Side-chain replacements in a minibinder against 2-dehydropantoate 2-reductase

Target, 2-dehydropantoate 2-reductase from Bacillota: MKFLIYGAGVIGSIFAGKLASVGYNVTVLARNQRYEDMTANGIILQNAYSDRKEVSKVRVIDHLEPSDVYDYILVIMQKTQVNSVLPYLAKNQSENIVFVVNNPLGYDEWLKCIGQKRLMIGFPAAGGELKNGVVNYFIGRGIARAFQTTTFGELDGKTTSRLTALVKAFNRSHIPTVTSSNMDAWQKTHVALVTSIANALYIHKSNNYALSKSTKDIQLMIQGIKEGFQVIEALGYKVTPRKLHYFKLG

Starting binder, 63 residues: MSKEFTLSKEILTPNEFVLTINGKEFKFTVEDVKEILKSLGGRSSFPPEFIAQEVLSEMLSRQ

This is the structural model for those sequences.
């Protein structure tokens, strides 16, 4: 199974390093200093709860050719960066393009450019920071700790062989992973919660201790969550998730 | 794969709110949020959206 990780940030490095560590064929698309560092030193991961470094050597590229084919391309970048890479993804002959991108506004632009047959949606339950060429990371433990798990899905909510194979590869790579039958509703609900908390943190310049001292700003955050859910309901989505992966079986 | 994931939110007072997941209620206070924010450690070098995901993860795990 051959992977391209399109984006060499924190999340992309975690996924590439973990997949490579269990023997999957992994290539990373990177640019500038990240390209140089990964080419010379590989991917260097350090778990938040350990002082041990994990090093994975991967093929590193700085451009995607149409004939450079992978079983899965994982697009891992900010939504604002995706439009500039869509033409390269559309021209490339790989059959499975997985967008691991926070996009609460829907997938219509990606559908027009890539097509539904190639397109899958992902949501990462992982994070960390990149400093001095080392990614200090954590991965969501799934149900036991966070009720958040790395999640993949089809736009039509079906379980497919490509979806099952992707989820299996991630679980084998020690990234707890599940499916959802409604990635759009899941993502909208998650964004409503996360956006309100993030806006409260922005007011305090990402200082979580400063926010913790402000009852007023936490109360405003709580009100923002309520308003976000009201918008989702007005758009015709149930906040209660008959349309999430689990609802179709219940 | 028998369970549906349900997420909803209700504000009971300015200092309290409830998330409902698959019919199960998770009640939070402003003090719960303060404790979580303090317990994360220094996060100022991270994007706020990532810190917010950590906060949400802790909120859901404490019930």
């Amino acid at each position: 199974m051959k992977f391209l990780i399109y984006g060499a940030g924190v999340i992309g490095s975690i996924f590439a390093g973990k997949l490579a560590s269990v023997g999957y064929n992994v290539t990373v698309l990177a640019r500038n200093q990240r390209y140089e560092d990964m080419t010379a030193n590989g991917i260097i991961l350090q778990n938040a709860y350990s002082d041990r470094k994990e090093v994975s050597k991967v093929r590193v590229i700085d451009h995607l050719e149409p004939s450079d084919v992978y079983d899965y391309i994982l697009v891992i970048m900010q939504k604002t960066q995706v439009n500039s890479v869509l033409p390269y993804l559309a021209k490339n002959q790989s059959e499975n393009i997985v967008f691991v991108v926070n996009n609460p506004l829907g997938y219509d632009e990606w559908l027009k450019c890539i097509g539904q047959k190639r397109l899958m949606i992902g949501f990462p339950a992982a994070g960390g920071e990149l400093k001095n060429g080392v990614v200090n990371y954590f991965i969501g433990r799934g149900i036991a700790r966070a009720f958040q798990t790395t999640t993949f899905g089809e736009l039509d909510g079906k379980t497919t062989s490509r979806l099952t194979a992707l989820v299996k590869a991630f679980n084998r790579s020690h990234i707890p992973t599940v499916t959802s039958s409604n990635m759009d509703a899941w993502q909208k609900t998650h964004v409503a919660l996360v956006t309100s908390i993030a806006n409260a943190l922005y007011i305090h310049k990402s200082n979580n201790y400063a926010l913790s001292k402000s009852t007023k700003d936490i109360q405003l955050m709580i009100q923002g969550i309520k308003e976000g859910f009201q918008v989702i309901e007005a758009l015709g989505y149930k906040v209660t998730p008959r349309k999430l992966h689990y609802f179709k079986l219940g | 794969m028998s369970k549906e994931f349900t997420l909803s939110k209700e504000i009971l007072t300015p200092n309290e709110f409830v998330l409902t997941i698959n019919g199960k209620e998770f009640k939070f206070t402003v003090e719960d949020v303060k404790e979580i924010l303090k317990s994360l450690g220094g996060r100022s070098s991270f994007p706020p959206e990532f810190i917010a995901q950590e906060v949400l993860s802790e909120m859901l795990s404490r019930q």

The site centered on the target's helices from Ala185 to Phe229 and the loop around Asn208. The binder met this largely hydrophobic surface with two strands, two helices and their loops, reaching across to target Gly127 and Phe138. All structures and outcomes here were computed, and none was checked by experiment. Each variant was compared with its parent, the best design up to that point.

Replacing Ser8 with Phe in the binder's first strand gave a neutral predicted outlook for binding. The serine had only grazed target Phe229, and the phenylalanine found no lasting partner, so the added ring apparently went unused. The parent was kept.

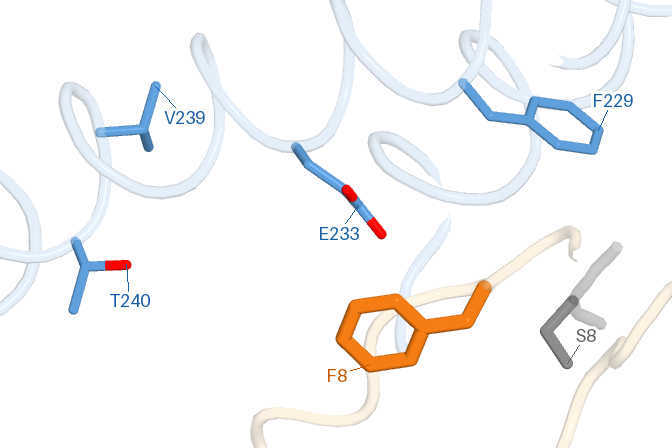
Ser8 to Phe near target Phe229 and Glu233, with the old side chain in gray, the new one in orange and target residues in blue. In every panel, a dashed line is a polar contact in that particular model; the text counts only contacts that most of the models share.

Glu4 to Lys, in the binder's N-terminal loop, was expected to come out level with the parent. Both residues merely brushed target Pro241, suggesting that charge mattered little at this edge. The replacement was not retained.

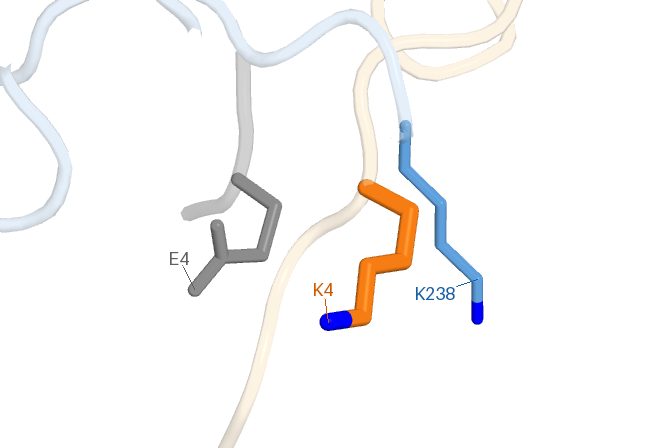
Glu4 to Lys near target Lys238, with the old binder overlaid on the new pose.

Leu37 to Asp, in the binder's first helix, was predicted to underperform the parent by a wide margin. Leucine had nestled against target Leu211, Ser212 and Ile218 while its backbone hydrogen-bonded to Asn208. The variant could not be placed reliably and was dropped. Burying a carboxylate among nonpolar side chains is costly, which probably explained the loss.

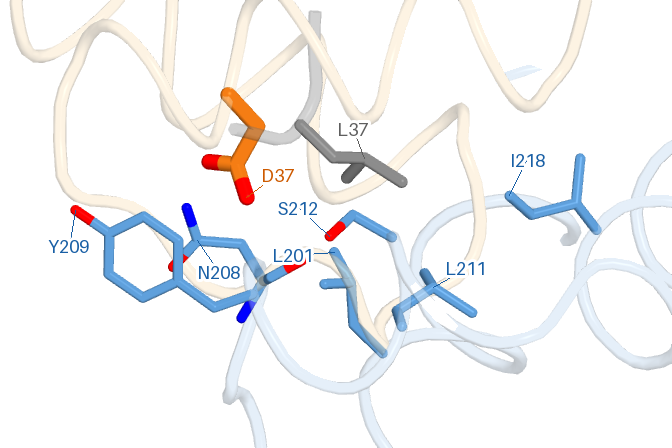
Leu37 to Asp, overlaid on the parent's pose, among target Asn208, Leu211, Ser212 and Ile218.

Leu37 to Phe lowered predicted affinity, though less severely. The residue kept the backbone bond and reached target Ile197, Leu201 and Met221, but left Ile218. The binder shifted, and its Lys34 and Lys38 lost packing against target Thr215 and Ser212, respectively. Leucine stayed, seemingly a better shape for the space despite the ring's wider reach.

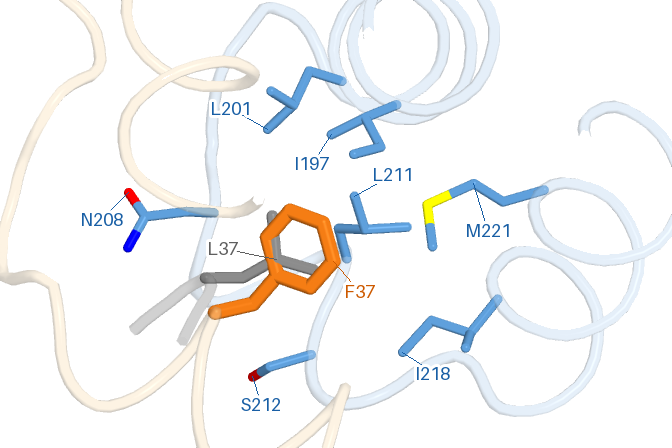
Leu37 to Phe among target Ile197, Leu201, Leu211, Ile218 and Met221.

For Lys34 to Leu, on the same helix, the computed outlook was negative. Lysine had lain along target Ser212, Thr215 and Ile218 and hydrogen-bonded to Thr215. The variant had no dependable bound arrangement and was set aside. A shorter, branched side chain presumably could not match lysine's reach and polar tip.

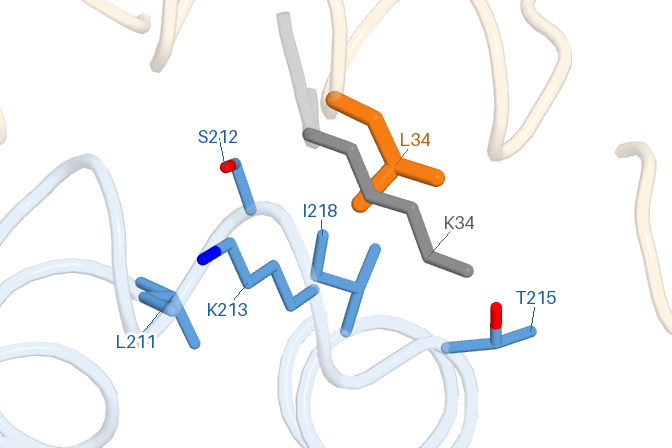
Lys34 to Leu beside target Ser212, Thr215 and Ile218.

Glu54 to Val, in the binder's second helix, was expected to fall behind the parent. Glutamate had made no persistent contact, whereas valine met target Phe138. However, the binder moved, losing the backbone hydrogen bond from its Gly42 to target Tyr209 and the contact of its Val30 with target Thr215. These losses may have outweighed the gain, and glutamate was kept.

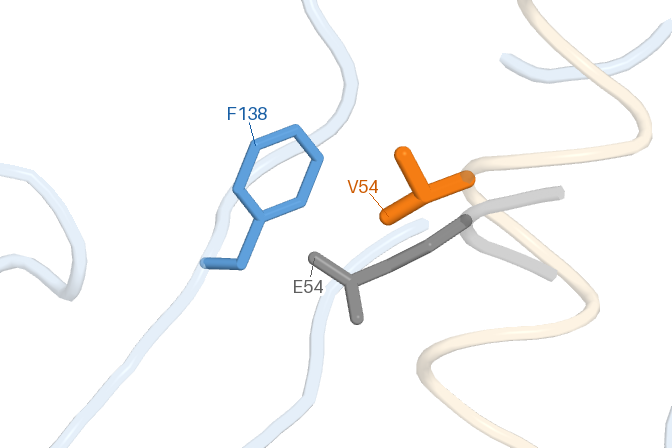
Glu54 to Val beside target Phe138.

Arg43 to Glu, in the loop between the binder's helices, underperformed the parent in the prediction and was discarded. Arginine had only skimmed target Ser206 and Asn208, and the variant's placement was uncertain. The contacts did not explain why this charge reversal hurt.

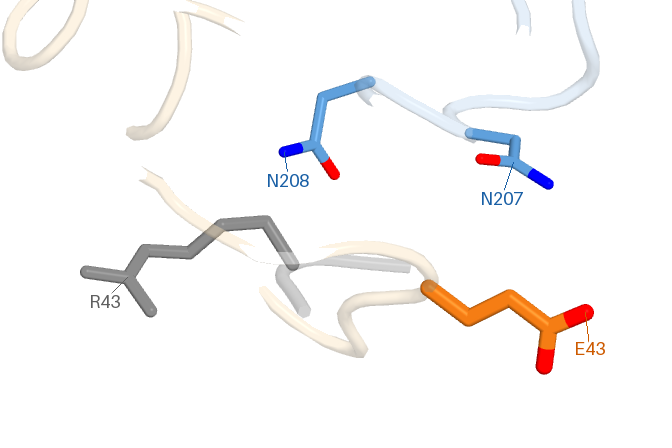
Arg43 to Glu, overlaid on the parent's pose, near target Asn207 and Asn208.

Phe17 to His, in the binder's second strand, left modelled affinity about unchanged. Either ring rested against target Ile222, so a smaller, more polar residue appeared sufficient. The pose shifted and traded contacts elsewhere, and the parent stood.

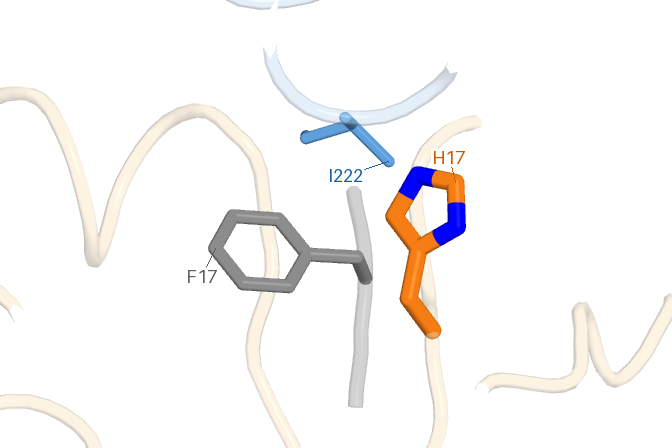
Phe17 to His beside target Ile222.

Pro48 to Tyr, at the start of the binder's second helix, had an unfavorable predicted outlook. Proline had fitted against target Ala198 and Tyr202, while the variant yielded no trustworthy pose. Tyrosine may have been too bulky, or lacked the rigidity that suits proline to a helix's first turn. Proline remained.

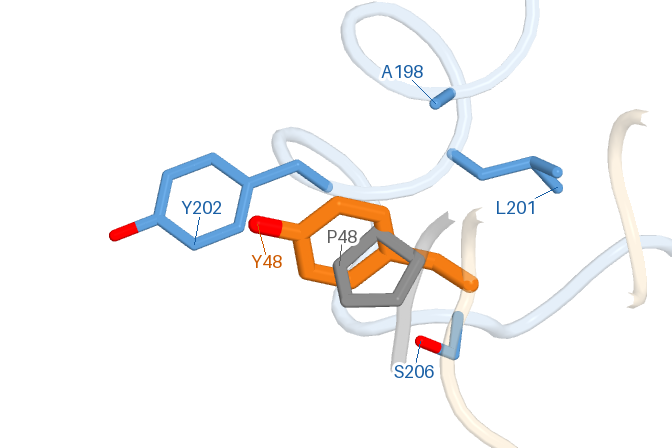
Pro48 to Tyr near target Ala198, Leu201 and Tyr202.

Lys34 to Tyr together with Leu60 to Ile was expected to trail the parent. The pair altered the lysine bonded to target Thr215 and a second-helix leucine touching target Phe147. The resulting pose was too uncertain to read, and neither replacement was kept. The outcome echoed the earlier loss of Lys34, but could not be assigned to either change.

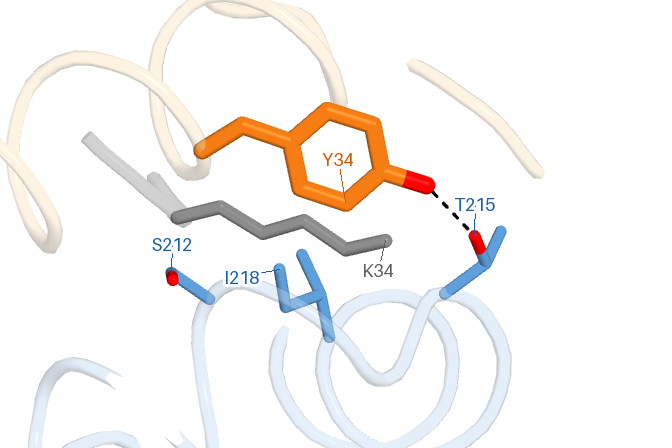
Lys34 to Tyr beside target Ser212, Thr215 and Ile218.

Lys9 to Phe, in the binder's first strand, was predicted to outperform the parent. Lysine had contacted only target Phe229, whereas the ring also engaged Ile222, Ile225 and Lys226. This mostly nonpolar helix face probably suited an aromatic group better than a charged one. Binder Leu7 also reached target Phe229, and the backbone of binder Pro14 gained a hydrogen bond to target Gln219. This variant became the parent.

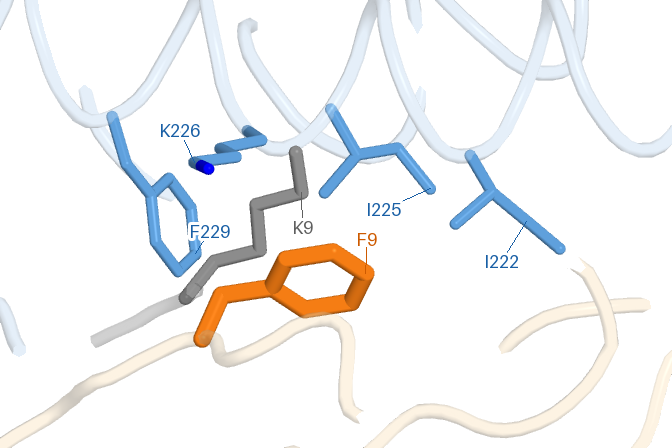
Lys9 to Phe among target Ile222, Ile225, Lys226 and Phe229.

Phe5 to Tyr with Phe46 to Asp, both in binder loops, made little difference to predicted affinity. Phe5 had no stable contact in this parent, while tyrosine met target Asn182 and Ala185 and hydrogen-bonded to Thr189. Binder residue 46 lightly touched target Ser206 in either form. The new contacts brought no evident net benefit, although opposing effects could have cancelled, and the pair was not adopted.

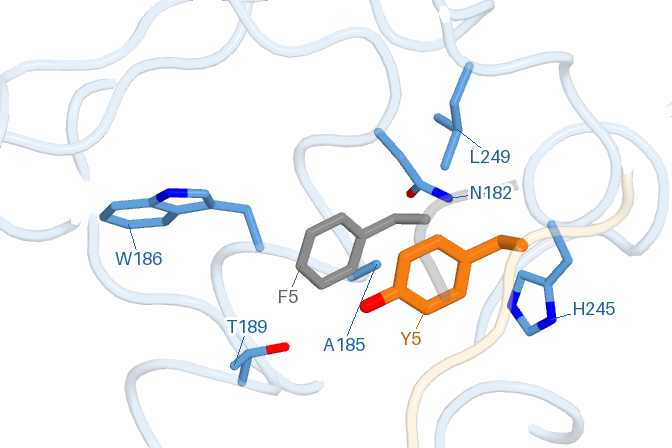
Phe5 to Tyr near target Asn182, Ala185 and Thr189, with the old binder overlaid on the new pose.

The computed outlook for Gly41 to Leu, between the binder's helices, was neutral. Glycine's backbone hydrogen bond to target Asn208 gave way to a leucine contact with target Tyr49. The backbone of binder Leu40 now bonded to target Asn208 and Tyr209, which may have compensated. The parent was unchanged.

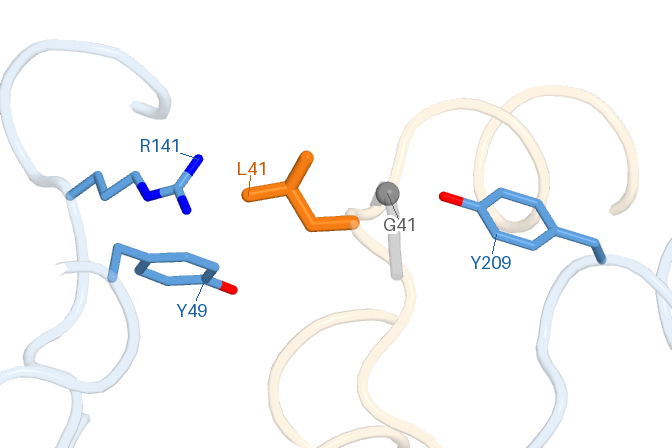
Gly41 to Leu near target Tyr49, Arg141 and Tyr209, with the old binder overlaid on the new pose.

Phe5 to Tyr with Phe17 to Ile was expected to finish even with the parent. Tyrosine picked up target Ala185, and isoleucine preserved the contact with target Ile222. Binder Ser57 gained a hydrogen bond to target Gln148, but binder Pro14 and Asn15 lost theirs to target Gln219. The exchange appeared balanced, and neither replacement was carried forward.

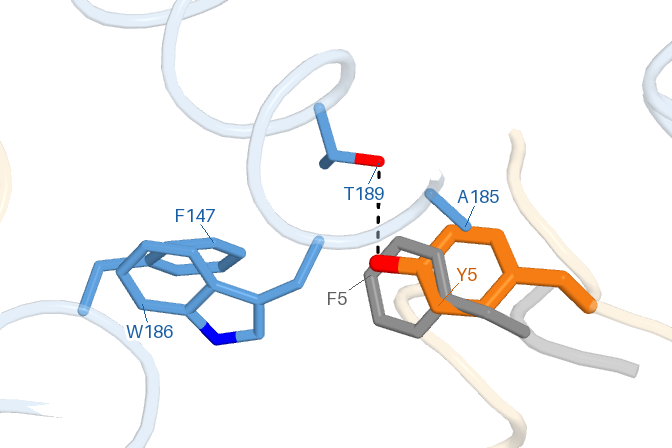
Phe5 to Tyr near target Ala185, Trp186 and Thr189, with the old binder overlaid on the new pose.

Leu7 to Ala in the binder's first strand, combined with Gly42 to Pro between its helices, was predicted to surpass the parent. Alanine retained leucine's contacts with target Thr189 and Phe229, while proline gave up glycine's backbone bond to target Tyr209. Elsewhere, the backbone of binder Lys3 bonded to target Ser181, and binder Phe5 and Ile21 met target Thr189 and Ala146, respectively. Alanine may have let the strand settle closer, or proline may have stiffened the loop, but neither was tried alone. Both passed into the new parent.

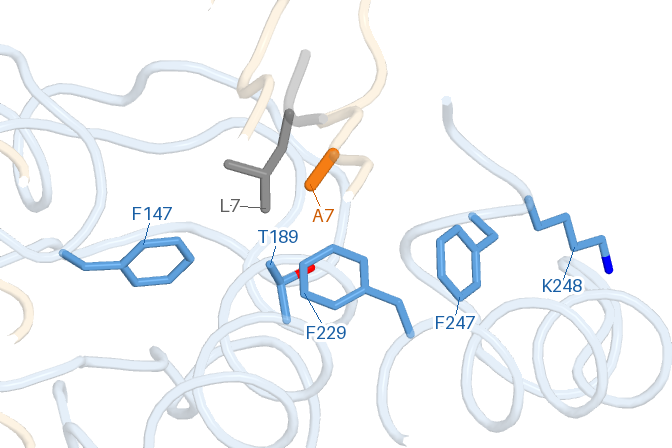
Leu7 to Ala near target Phe147, Thr189 and Phe229.

Phe46 to Trp, in the loop before the binder's second helix, raised predicted affinity greatly. In this parent, phenylalanine already lay against target Gly128, Glu129 and Phe138, with a backbone hydrogen bond to Ser206. Tryptophan kept all of these and extended to target Ala48, Gly127, Asn136 and Tyr137. Glycines leave a strand's backbone exposed, and the broad indole probably covered that surface more fully. Binder Gln53 also gained hydrogen bonds to target Gln148 and the backbone of Ala126. The replacement was kept.

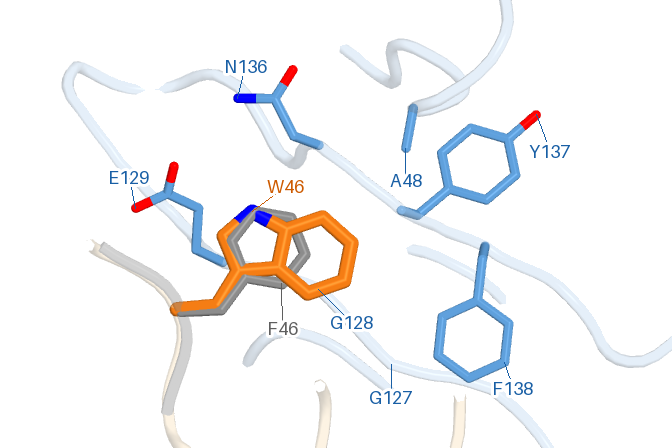
Phe46 to Trp among target Ala48, Gly127, Gly128, Glu129 and Phe138.

The best design therefore carried Leu7 to Ala, Lys9 to Phe, Gly42 to Pro and Phe46 to Trp. It was predicted to bind far better than the starting binder, and its interface was modelled with confidence.

Final binder: MSKEFTASFEILTPNEFVLTINGKEFKFTVEDVKEILKSLGPRSSWPPEFIAQEVLSEMLSRQ

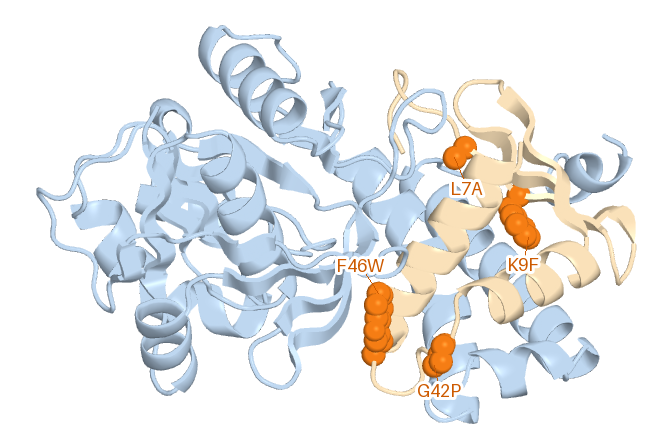
The final complex, with the target in pale blue, the binder in pale orange and side chains that differ from the start as orange spheres.

Overall, the predictions favored aromatic side chains at two binder positions: tryptophan at 46, over the target strands around Gly128 and Phe138, and phenylalanine at 9, against the target helix from Ile222 to Phe229. They also favored keeping a medium-sized aliphatic residue at binder position 37, a long hydrogen-bonding lysine at 34 and a compact proline at 48. Ala7 and Pro42 were supported only as a pair, while binder positions 4, 8, 17 and 41 tolerated the replacements tried. The predictions weighed most heavily against aspartate at 37, and also against phenylalanine there, leucine at 34, glutamate at 43, tyrosine at 48 and valine at 54. Added hydrophobic contact tended to be favored where it extended an existing patch without pushing the binder out of its pose.